An antibody Fv against Shewanella dihydroorotate dehydrogenase

The target was dihydroorotate dehydrogenase from Shewanella, in a sequence that may represent only one domain. The site was a patch of strands and adjoining loops that mixed aromatic and charged side chains.

Target sequence: MNTYGADWPEGAVIEMFGKRYKIAENLGRYGAVTSLEPNDDHFSARFFWEYGSDRAVLISTPNMPDGK

Starting Fv: VH: EVQLVESGGGLVQPGGSLRLSCAASGFTSDDDFIHWVRQAPGKGLEWVASILLDTGKTSYADSVKGRFTISADTSKNTAYLQMNSLRAEDTAVYYCARERPYRSGGIVRLSGFDYWGQGTLVTVSS VL: DIQMTQSPSSLSASVGDRVTITCRASQSVFNDLAWYQQKPGKAPKLLIYSISTLYSGVPSRFSGSRSGTDFTLTISSLQPEDFATYYCQQSGYSMLRSTFGQGTKVEIK

The two are predicted to dock like this:
């Protein structure tokens, strides 16, 4: 049984509340993110990936590190 | 009312091992974090390790990484700290503490460590 | 990881004084800074979480505030029972990692 967003890797980009964020820490049902928006350089947040009618949308994942 | 009780402290030689227990009574939830915090004699508080009970995800202070393992058995309302390869600088009172995140709309917030045990003394000495 | 530098390391004050303790974070941080009180031989007690929210049962003479990376605990009118050591603590970006300040010992004159 998979919880929405629980498998998203650190470094993934999501969209939530109309803004883009990078996942800094994924704790399963929720996680910590940093803003990718130009004027939010120091903004960080902690979101449930799904809460009521709101849900994060996965935009991209980082490439798998292979030592290169 | 939540109560936490640490046990398993004692005197051990360098290189030895101990397992600490943190038994919770009154209330716990899968939503909770359990933290281990230590305090060397006459010194300040030092965070050691944390576990999120919901997922079992863990993190460790650099000073103990690779030597200590935090775990939990939610069916027994108990968290553990397995301490291996003990050193003199690990001598401290070890506290367990509970932290419950809360919701503010779709945002997660942390409420601080609201319940602490009484502490258990670990002495690492030749 | 974020380092917390707490100042002063100790202070002496009289009953009724306004006392201010500061923690400085090495980086910009979230709203998840907490303050604890610890008396000798006892476990710490939570005073304030989320920078400025009083924990249940904590007297209103305690308050918390922030200016940039500086966080302040204030005791508006020091009482005899406030003799203790105070610690700040924050989680930064990771909810699984914490850092405590070095502590401030408050002594009653």
């Amino acid at each position: 049984m998979n919880t929405y967003g629980a498998d998203w890797p650190e470094g993934a980009v999501i969209e939530m509340f109309g803004k883009r964020y990078k996942i800094a820490e994924n704790l399963g049902r929720y996680g910590a993110v940093t803003s990718l928006e130009p004027n939010d350089d120091h903004f960080s947040a902690r979101f449930f990936w799904e809460y009521g009618s709101d849900r994060a949308v996965l935009i991209s994942t980082p490439n798998m590190p292979d030592g290169k | 009312e939540v109560q936490l009780v640490e046990s398993g402290g004692g005197l051990v030689q360098p290189g030895g091992s101990l397992r600490l227990s943190c038994a919770a009574s009154g209330f716990t939830s899968d939503d909770d974090f359990i933290h281990w915090v230590r305090q060397a004699p006459g010194k300040g508080l030092e965070w050691v390790a944390s576990i999120l009970l919901d997922t079992g995800k863990t993190s460790y202070a650099d000073s103990v990484k690779g030597r200590f393992t935090i775990s939990a058995d939610t069916s027994k309302n108990t968290a553990y700290l397995q301490m291996n390869s003990l050193r003199a600088e690990d001598t401290a009172v070890y506290y367990c503490a509970r932290e419950r995140p809360y919701r503010s709309g779709g945002i997660v917030r942390l409420s601080g460590f609201d319940y602490w045990g009484q502490g258990t003394l670990v002495t690492v000495s030749s | 990881d974020i380092q917390m530098t707490q100042s002063p390391s100790s202070l002496s004050a009289s009953v009724g004084d306004r006392v201010t303790i500061t923690c400085r974070a090495s980086q910009s941080v979230f709203n998840d800074l907490a303050w604890y009180q610890q008396k000798p031989g006892k476990a710490p007690k939570l005073l304030i979480y989320s920078i400025s929210t009083l924990y249940s049962g904590v007297p209103s003479r305690f308050s918390g505030s922030r200016s940039g990376t500086d966080f302040t605990l204030t005791i508006s009118s020091l009482q005899p029972e406030d003799f203790a050591t105070y610690y700040c603590q924050q989680s930064g970006y990771s909810m699984l990692r914490s850092t405590f300040g070095q502590g401030t010992k408050v002594e009653i004159k």

Residues are numbered sequentially along each chain, without an antibody numbering scheme; those marked heavy or light are the binder's, and the rest are the target's. Every structure and outcome here was computed, and none was measured at the bench.

At the start, heavy CDR-H1 and CDR-H2 surrounded Leu27 and Arg29, CDR-H3 ran along Arg46 to Phe48, and the light chain met Glu25 and Arg46. Each mutant was built on the best design so far and compared with it.

The first mutant combined heavy D54E in CDR-H2 with light V29K in CDR-L1. The aspartate had formed a salt bridge with Arg29, while the valine had no lasting contact. Together the swaps increased predicted affinity, and both were carried forward. The longer glutamate kept the bridge and also lay against Arg29, and the lysine reached His42 and the Asp41 backbone. Either extension could have supplied the gain.

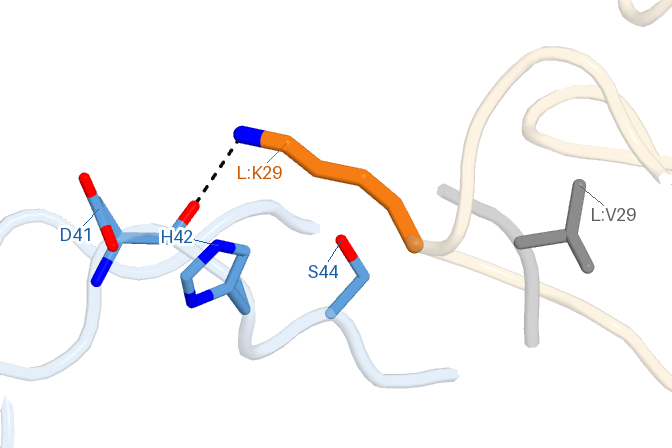
Light V29K near target Asp41, His42 and Ser44, with the old side chain gray, the new one orange and target residues blue. Throughout, dashed lines are the polar contacts of just the one model drawn; a bond that most other predictions lack is treated as absent in the text.

Light M95F changed a CDR-L3 methionine that nestled among Leu27, Tyr30, Gly31, Ala32 and Arg46, its backbone hydrogen-bonded to Glu25. Binding was predicted to weaken, and methionine stayed. Phenylalanine reached the same partners, though light Phe30 lost Ser44. A rigid ring may have fitted this niche less comfortably than a flexible chain.

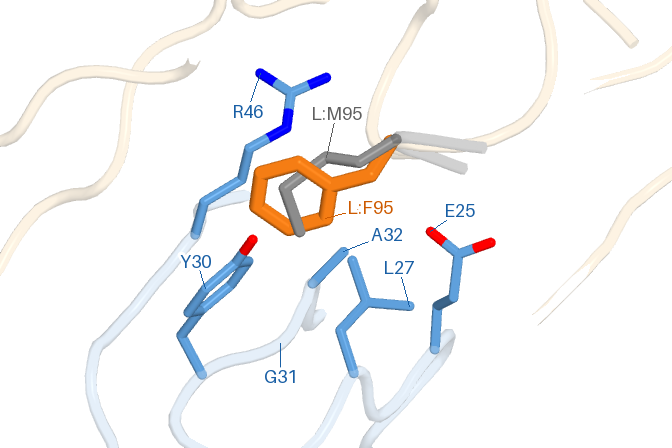
Light M95F with target Glu25, Leu27, Tyr30, Gly31, Ala32 and Arg46.

Light D32Q neutralized the CDR-L1 aspartate that paired with Arg46. Modelled binding was essentially unaltered, and the swap was not kept. Glutamine only grazed Arg46, so the salt bridge seemed dispensable, perhaps because several other residues also held that arginine.

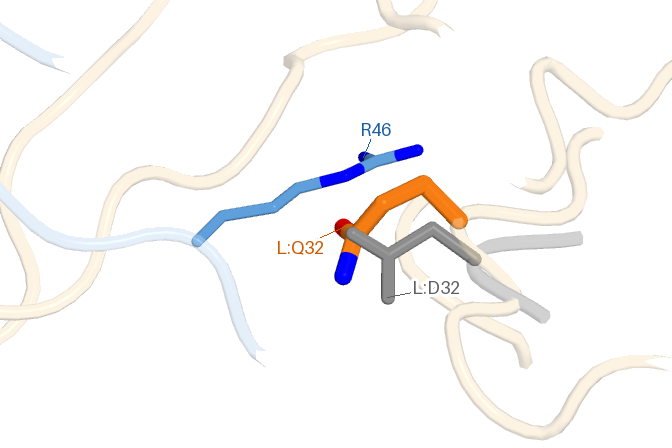
Light D32Q beside target Arg46.

Heavy G106P replaced a CDR-H3 glycine whose backbone hydrogen-bonded to that of Phe48. This mutant was expected to surpass the best design so far, and it took over. Proline preserved the bond and rested against Phe17 and Tyr51. Nearby, heavy Pro101 met Tyr30, heavy Val108 met Phe47, and heavy Arg103 traded Tyr51 for the Glu50 backbone. The ring probably both covered aromatic surface and stiffened the loop in a useful shape.

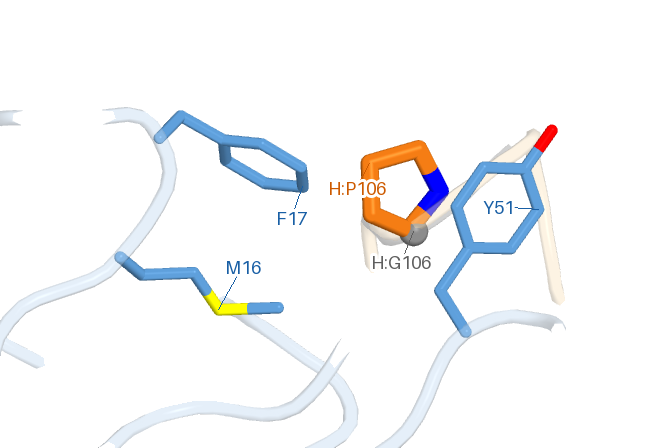
Heavy G106P near target Met16, Phe17 and Tyr51.

Heavy P106K came with light S94G, replacing that proline and a CDR-L3 serine hydrogen-bonded to Glu25. The pair badly underperformed in the prediction and was dropped. Lysine still reached the aromatic residues, but the neighbouring contacts that had arrived with proline vanished, and glycine lost the bond to Glu25. Loosening either loop could have been responsible.

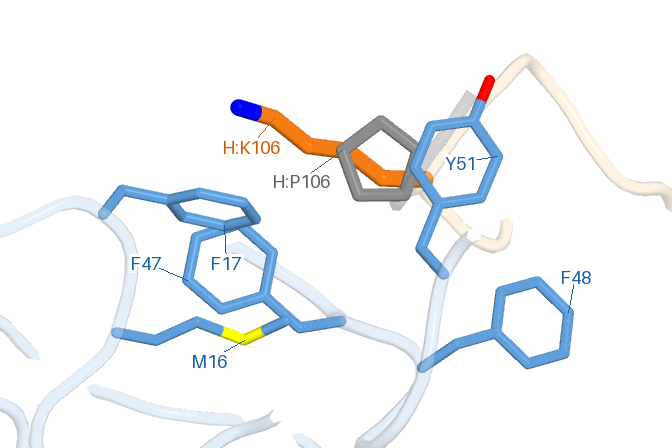
Heavy P106K with target Phe17, Phe47, Phe48 and Tyr51.

In heavy S29I/P101V/I107R, the CDR-H1 serine had made no regular contact, while in CDR-H3 the proline touched Tyr30 and the isoleucine Phe47. The set did not appreciably alter predicted affinity and was left behind. Valine and arginine inherited those contacts, and heavy Ile29 found no partner. Heavy Asp31 lost its bridge to Arg29 and heavy Arg103 regained Tyr51, with no evident net effect.

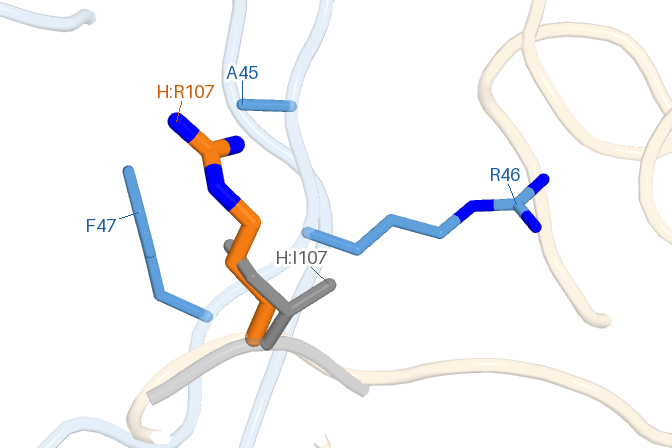
Heavy I107R near target Ala45, Arg46 and Phe47.

Heavy I107R was then tried alone, again replacing the isoleucine against Phe47. Computed binding was about the same, so isoleucine remained. Arginine also lay on Phe47, presumably because its long, partly nonpolar side chain could cover a ring much as isoleucine did.

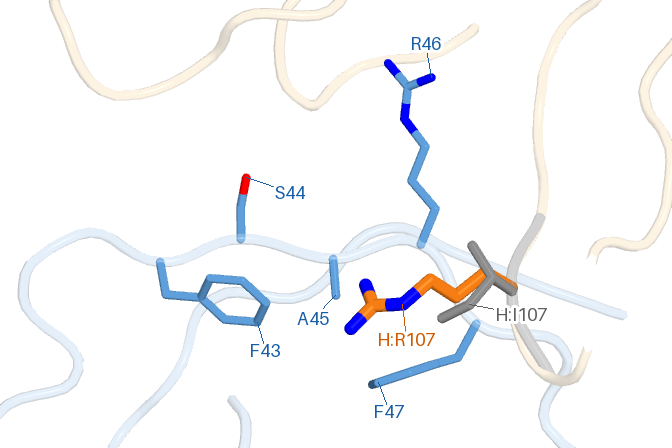
Heavy I107R alongside the target stretch from Phe43 to Phe47.

Heavy P106Y joined light N31D/M95I. The proline had touched Phe17 and Tyr51, the CDR-L1 asparagine nothing consistently, and the methionine its niche beside Leu27. The model gave weaker binding, and all three were discarded. Tyrosine reached the aromatic cluster and aspartate stayed unengaged, but the shorter, branched isoleucine missed Gly31 and Ala32. Heavy Pro101 also left Tyr30, and light Ser91 lost a hydrogen bond to Arg46. Poorer filling of the niche and loss of proline's constraint were both plausible causes.

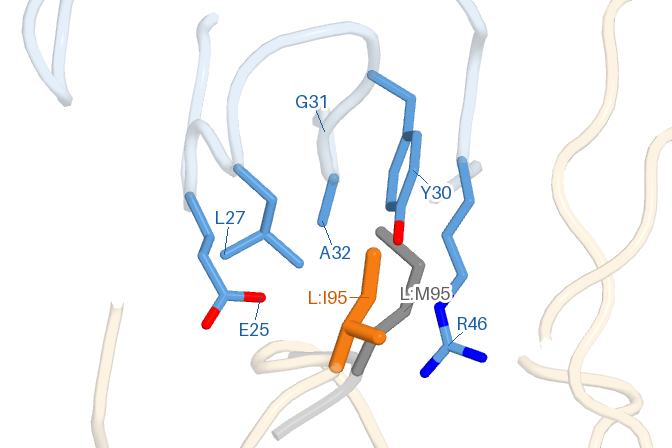
Light M95I with target Glu25, Leu27, Tyr30, Gly31, Ala32 and Arg46.

Heavy D31Y/F33H and light G92R altered the CDR-H1 salt bridge to Arg29, a ring against Leu27, and a CDR-L3 glycine whose backbone bonded to Arg46. This mutant was expected to fall far short and went no further. The model could not place it reliably, so its contacts were unknown. Removing an acid, making a ring more polar and putting a positive charge near Arg46 could each have hurt.

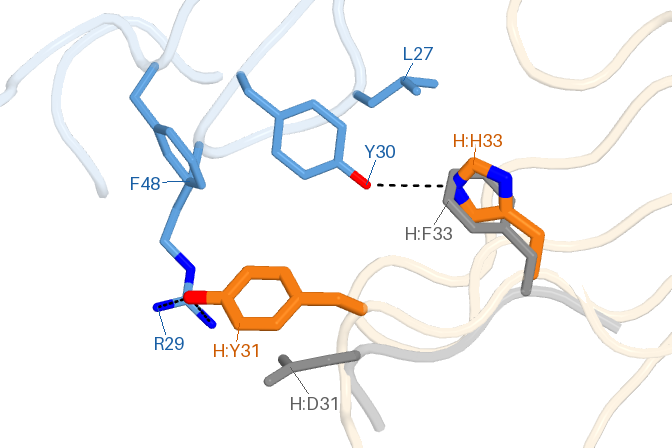
Heavy D31Y/F33H with target Leu27, Arg29, Tyr30 and Phe48.

Heavy T55V exchanged a CDR-H2 threonine that only brushed Leu27 and Gly28. It roughly matched the best design so far in predicted binding and was not adopted. The similarly sized valine remained at the edge of Leu27, apparently adding little, although heavy Lys57 gained a hydrogen bond to the Asn26 backbone.

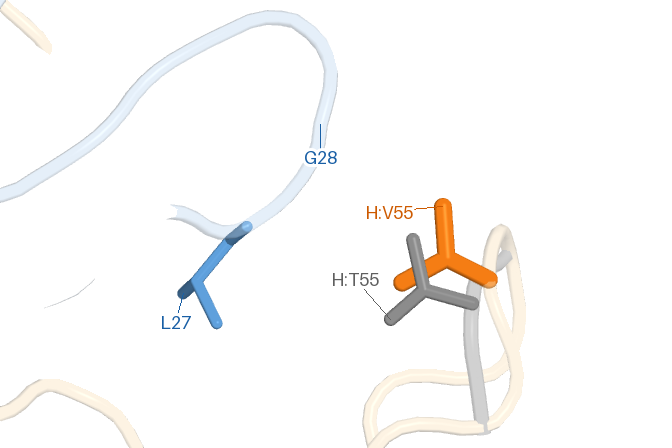
Heavy T55V near target Leu27 and Gly28.

Light K29A trimmed the lysine, which by now touched the target through a backbone hydrogen bond with Ser44. Predicted affinity hardly changed, and lysine was retained. Alanine made no persistent contact, and CDR-H3 lost some packing on Tyr30 and Phe47. The lysine side chain therefore seemed unimportant in this background.

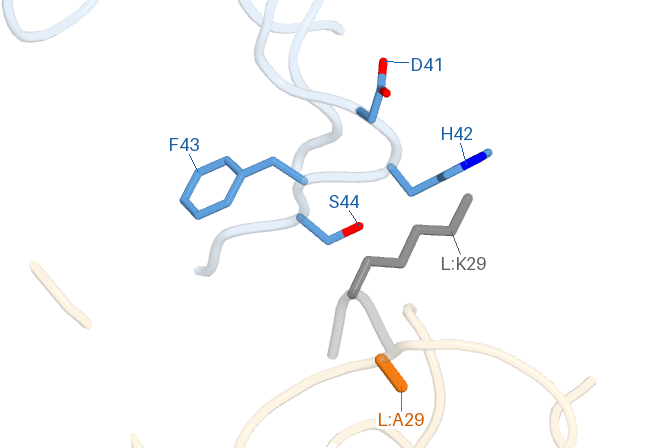
Light K29A near target Asp41, His42, Phe43 and Ser44.

Heavy V108A accompanied light S28N/Y93F. The CDR-H3 valine had lain among Tyr30, Arg46, Phe47 and Phe48, the CDR-L1 serine was unengaged, and the CDR-L3 tyrosine touched Ala24. Computed binding stayed level, and none was kept. Alanine lost Phe47 but preserved the backbone bond to Arg46, and asparagine found no partner. Phenylalanine added Val33, Thr34 and Ser44, while light Met95 slipped off Gly31 and Ala32. Gains and losses may have cancelled.

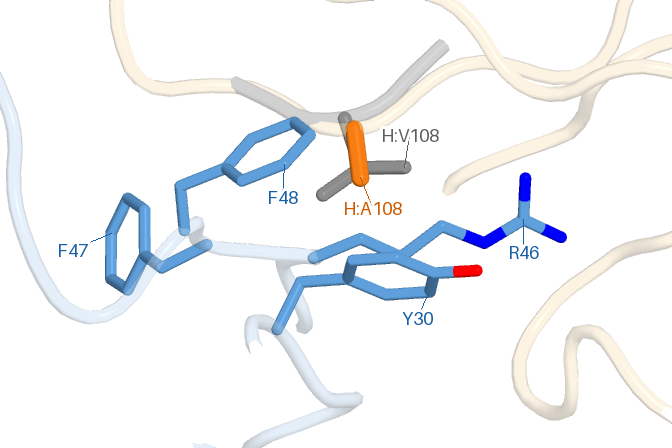
Heavy V108A with target Tyr30, Arg46, Phe47 and Phe48.

Heavy P101F enlarged the CDR-H3 proline that rested on Tyr30. The result was much weaker predicted binding, so proline stayed. Phenylalanine touched both Tyr30 and Phe48, yet the hydrogen bonds from heavy Arg103 to Glu50 and from light Ser91 to Arg46 disappeared. Since valine had been tolerated here in combination, excess bulk was a likelier explanation than the loss of proline itself.

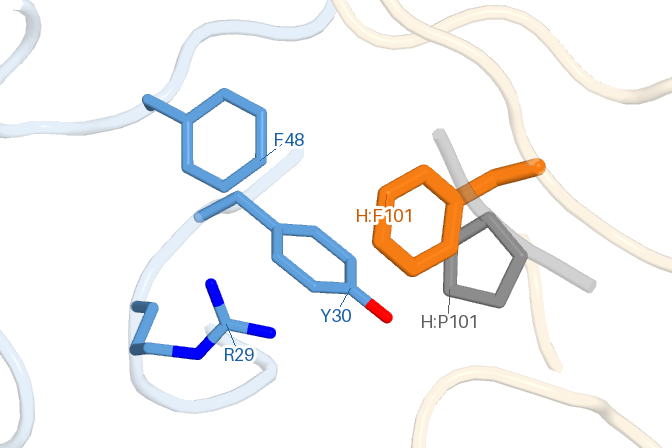
Heavy P101F near target Arg29, Tyr30 and Phe48.

Light K29D/Y93D put acids in place of the lysine beside Ser44 and the tyrosine on Ala24. The mutant was expected to equal the best design so far and was set aside. Both aspartates merely skimmed the target, and heavy Pro101 and light Ser91 lost their contacts. Even charge reversal was tolerated, suggesting that both swapped positions were peripheral.

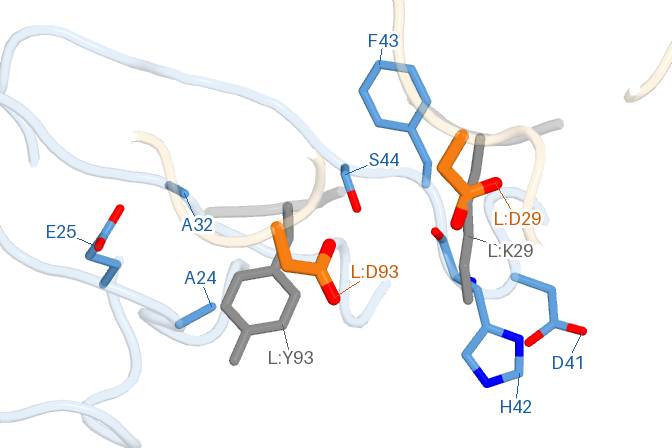
Light K29D/Y93D with target Ala24, Glu25, Ala32, His42 and Ser44.

Heavy T55V/I107R and light Y93D brought together swaps at the threonine near Leu27, the isoleucine on Phe47 and the tyrosine on Ala24. The combination outperformed the best design so far in the prediction, and all three were carried forward. Valine now settled against Leu27, arginine kept Phe47, aspartate had no stable contact, and heavy Lys57 bonded to the Asn26 backbone. The heavy swaps had each been neutral alone, as had light Y93D with light K29D. Small effects may have added up, but the contacts did not single out a cause.

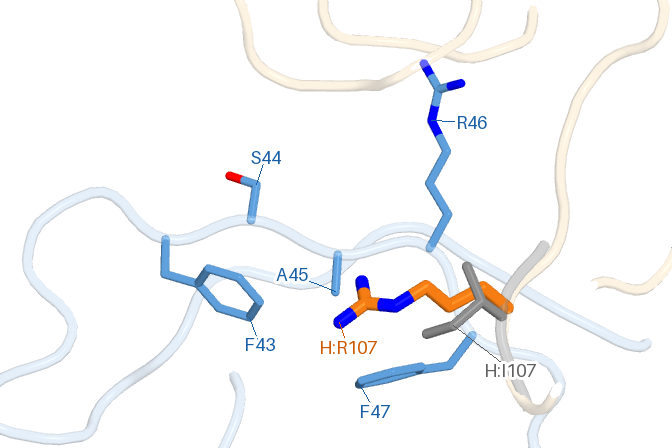
Heavy I107R beside target Phe43, Ser44, Ala45, Arg46 and Phe47.

Heavy S104R changed a CDR-H3 serine with no sustained target contact. It left predicted affinity about where it was and was not retained. Arginine found no partner either, probably because the position lay clear of the target.

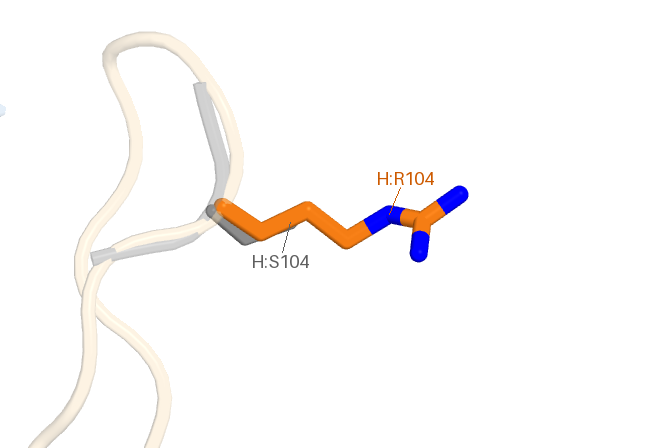
Heavy S104R, with no target residue close enough to be drawn.

The best design overall carried heavy D54E/T55V/G106P/I107R and light V29K/Y93D. It was predicted to bind far better than the starting Fv, with a confidently modelled interface.

Final Fv: VH: EVQLVESGGGLVQPGGSLRLSCAASGFTSDDDFIHWVRQAPGKGLEWVASILLEVGKTSYADSVKGRFTISADTSKNTAYLQMNSLRAEDTAVYYCARERPYRSGPRVRLSGFDYWGQGTLVTVSS VL: DIQMTQSPSSLSASVGDRVTITCRASQSKFNDLAWYQQKPGKAPKLLIYSISTLYSGVPSRFSGSRSGTDFTLTISSLQPEDFATYYCQQSGDSMLRSTFGQGTKVEIK

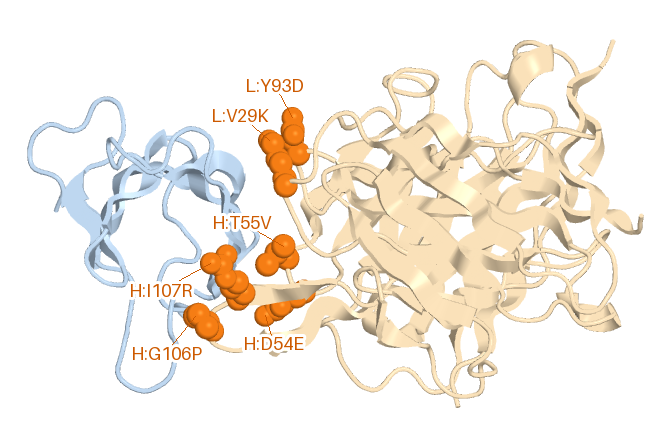
The final complex, with the target pale blue, the binder pale orange and side chains that differ from the start as orange spheres.

For this target, the predictions favored a CDR-H3 that paired its backbone with Arg46 and Phe48 and presented compact side chains to the aromatic surface. Proline at heavy 106, against Phe17 and Tyr51, was the only swap that improved predicted binding alone. Heavy 101 suited a small residue beside Tyr30, while heavy 107 accepted isoleucine or arginine on Phe47. The best design covered Leu27 with heavy Phe33, Leu52 and Val55 and light Met95 and Leu96, and met Arg29 with acids at heavy 31 and 54. Light Ser94 bonded to Glu25, and light Phe30, Ser91 and Gly92 held Arg46, where the light Asp32 salt bridge appeared optional. Light 29 and 93 and heavy 104 were permissive.

The predictions argued against a large ring at heavy 101 or in place of the flexible light Met95. Combinations that removed heavy Pro106, or changed heavy Asp31, heavy Phe33 and light Gly92 together, also fared poorly, though the individual swaps were never separated.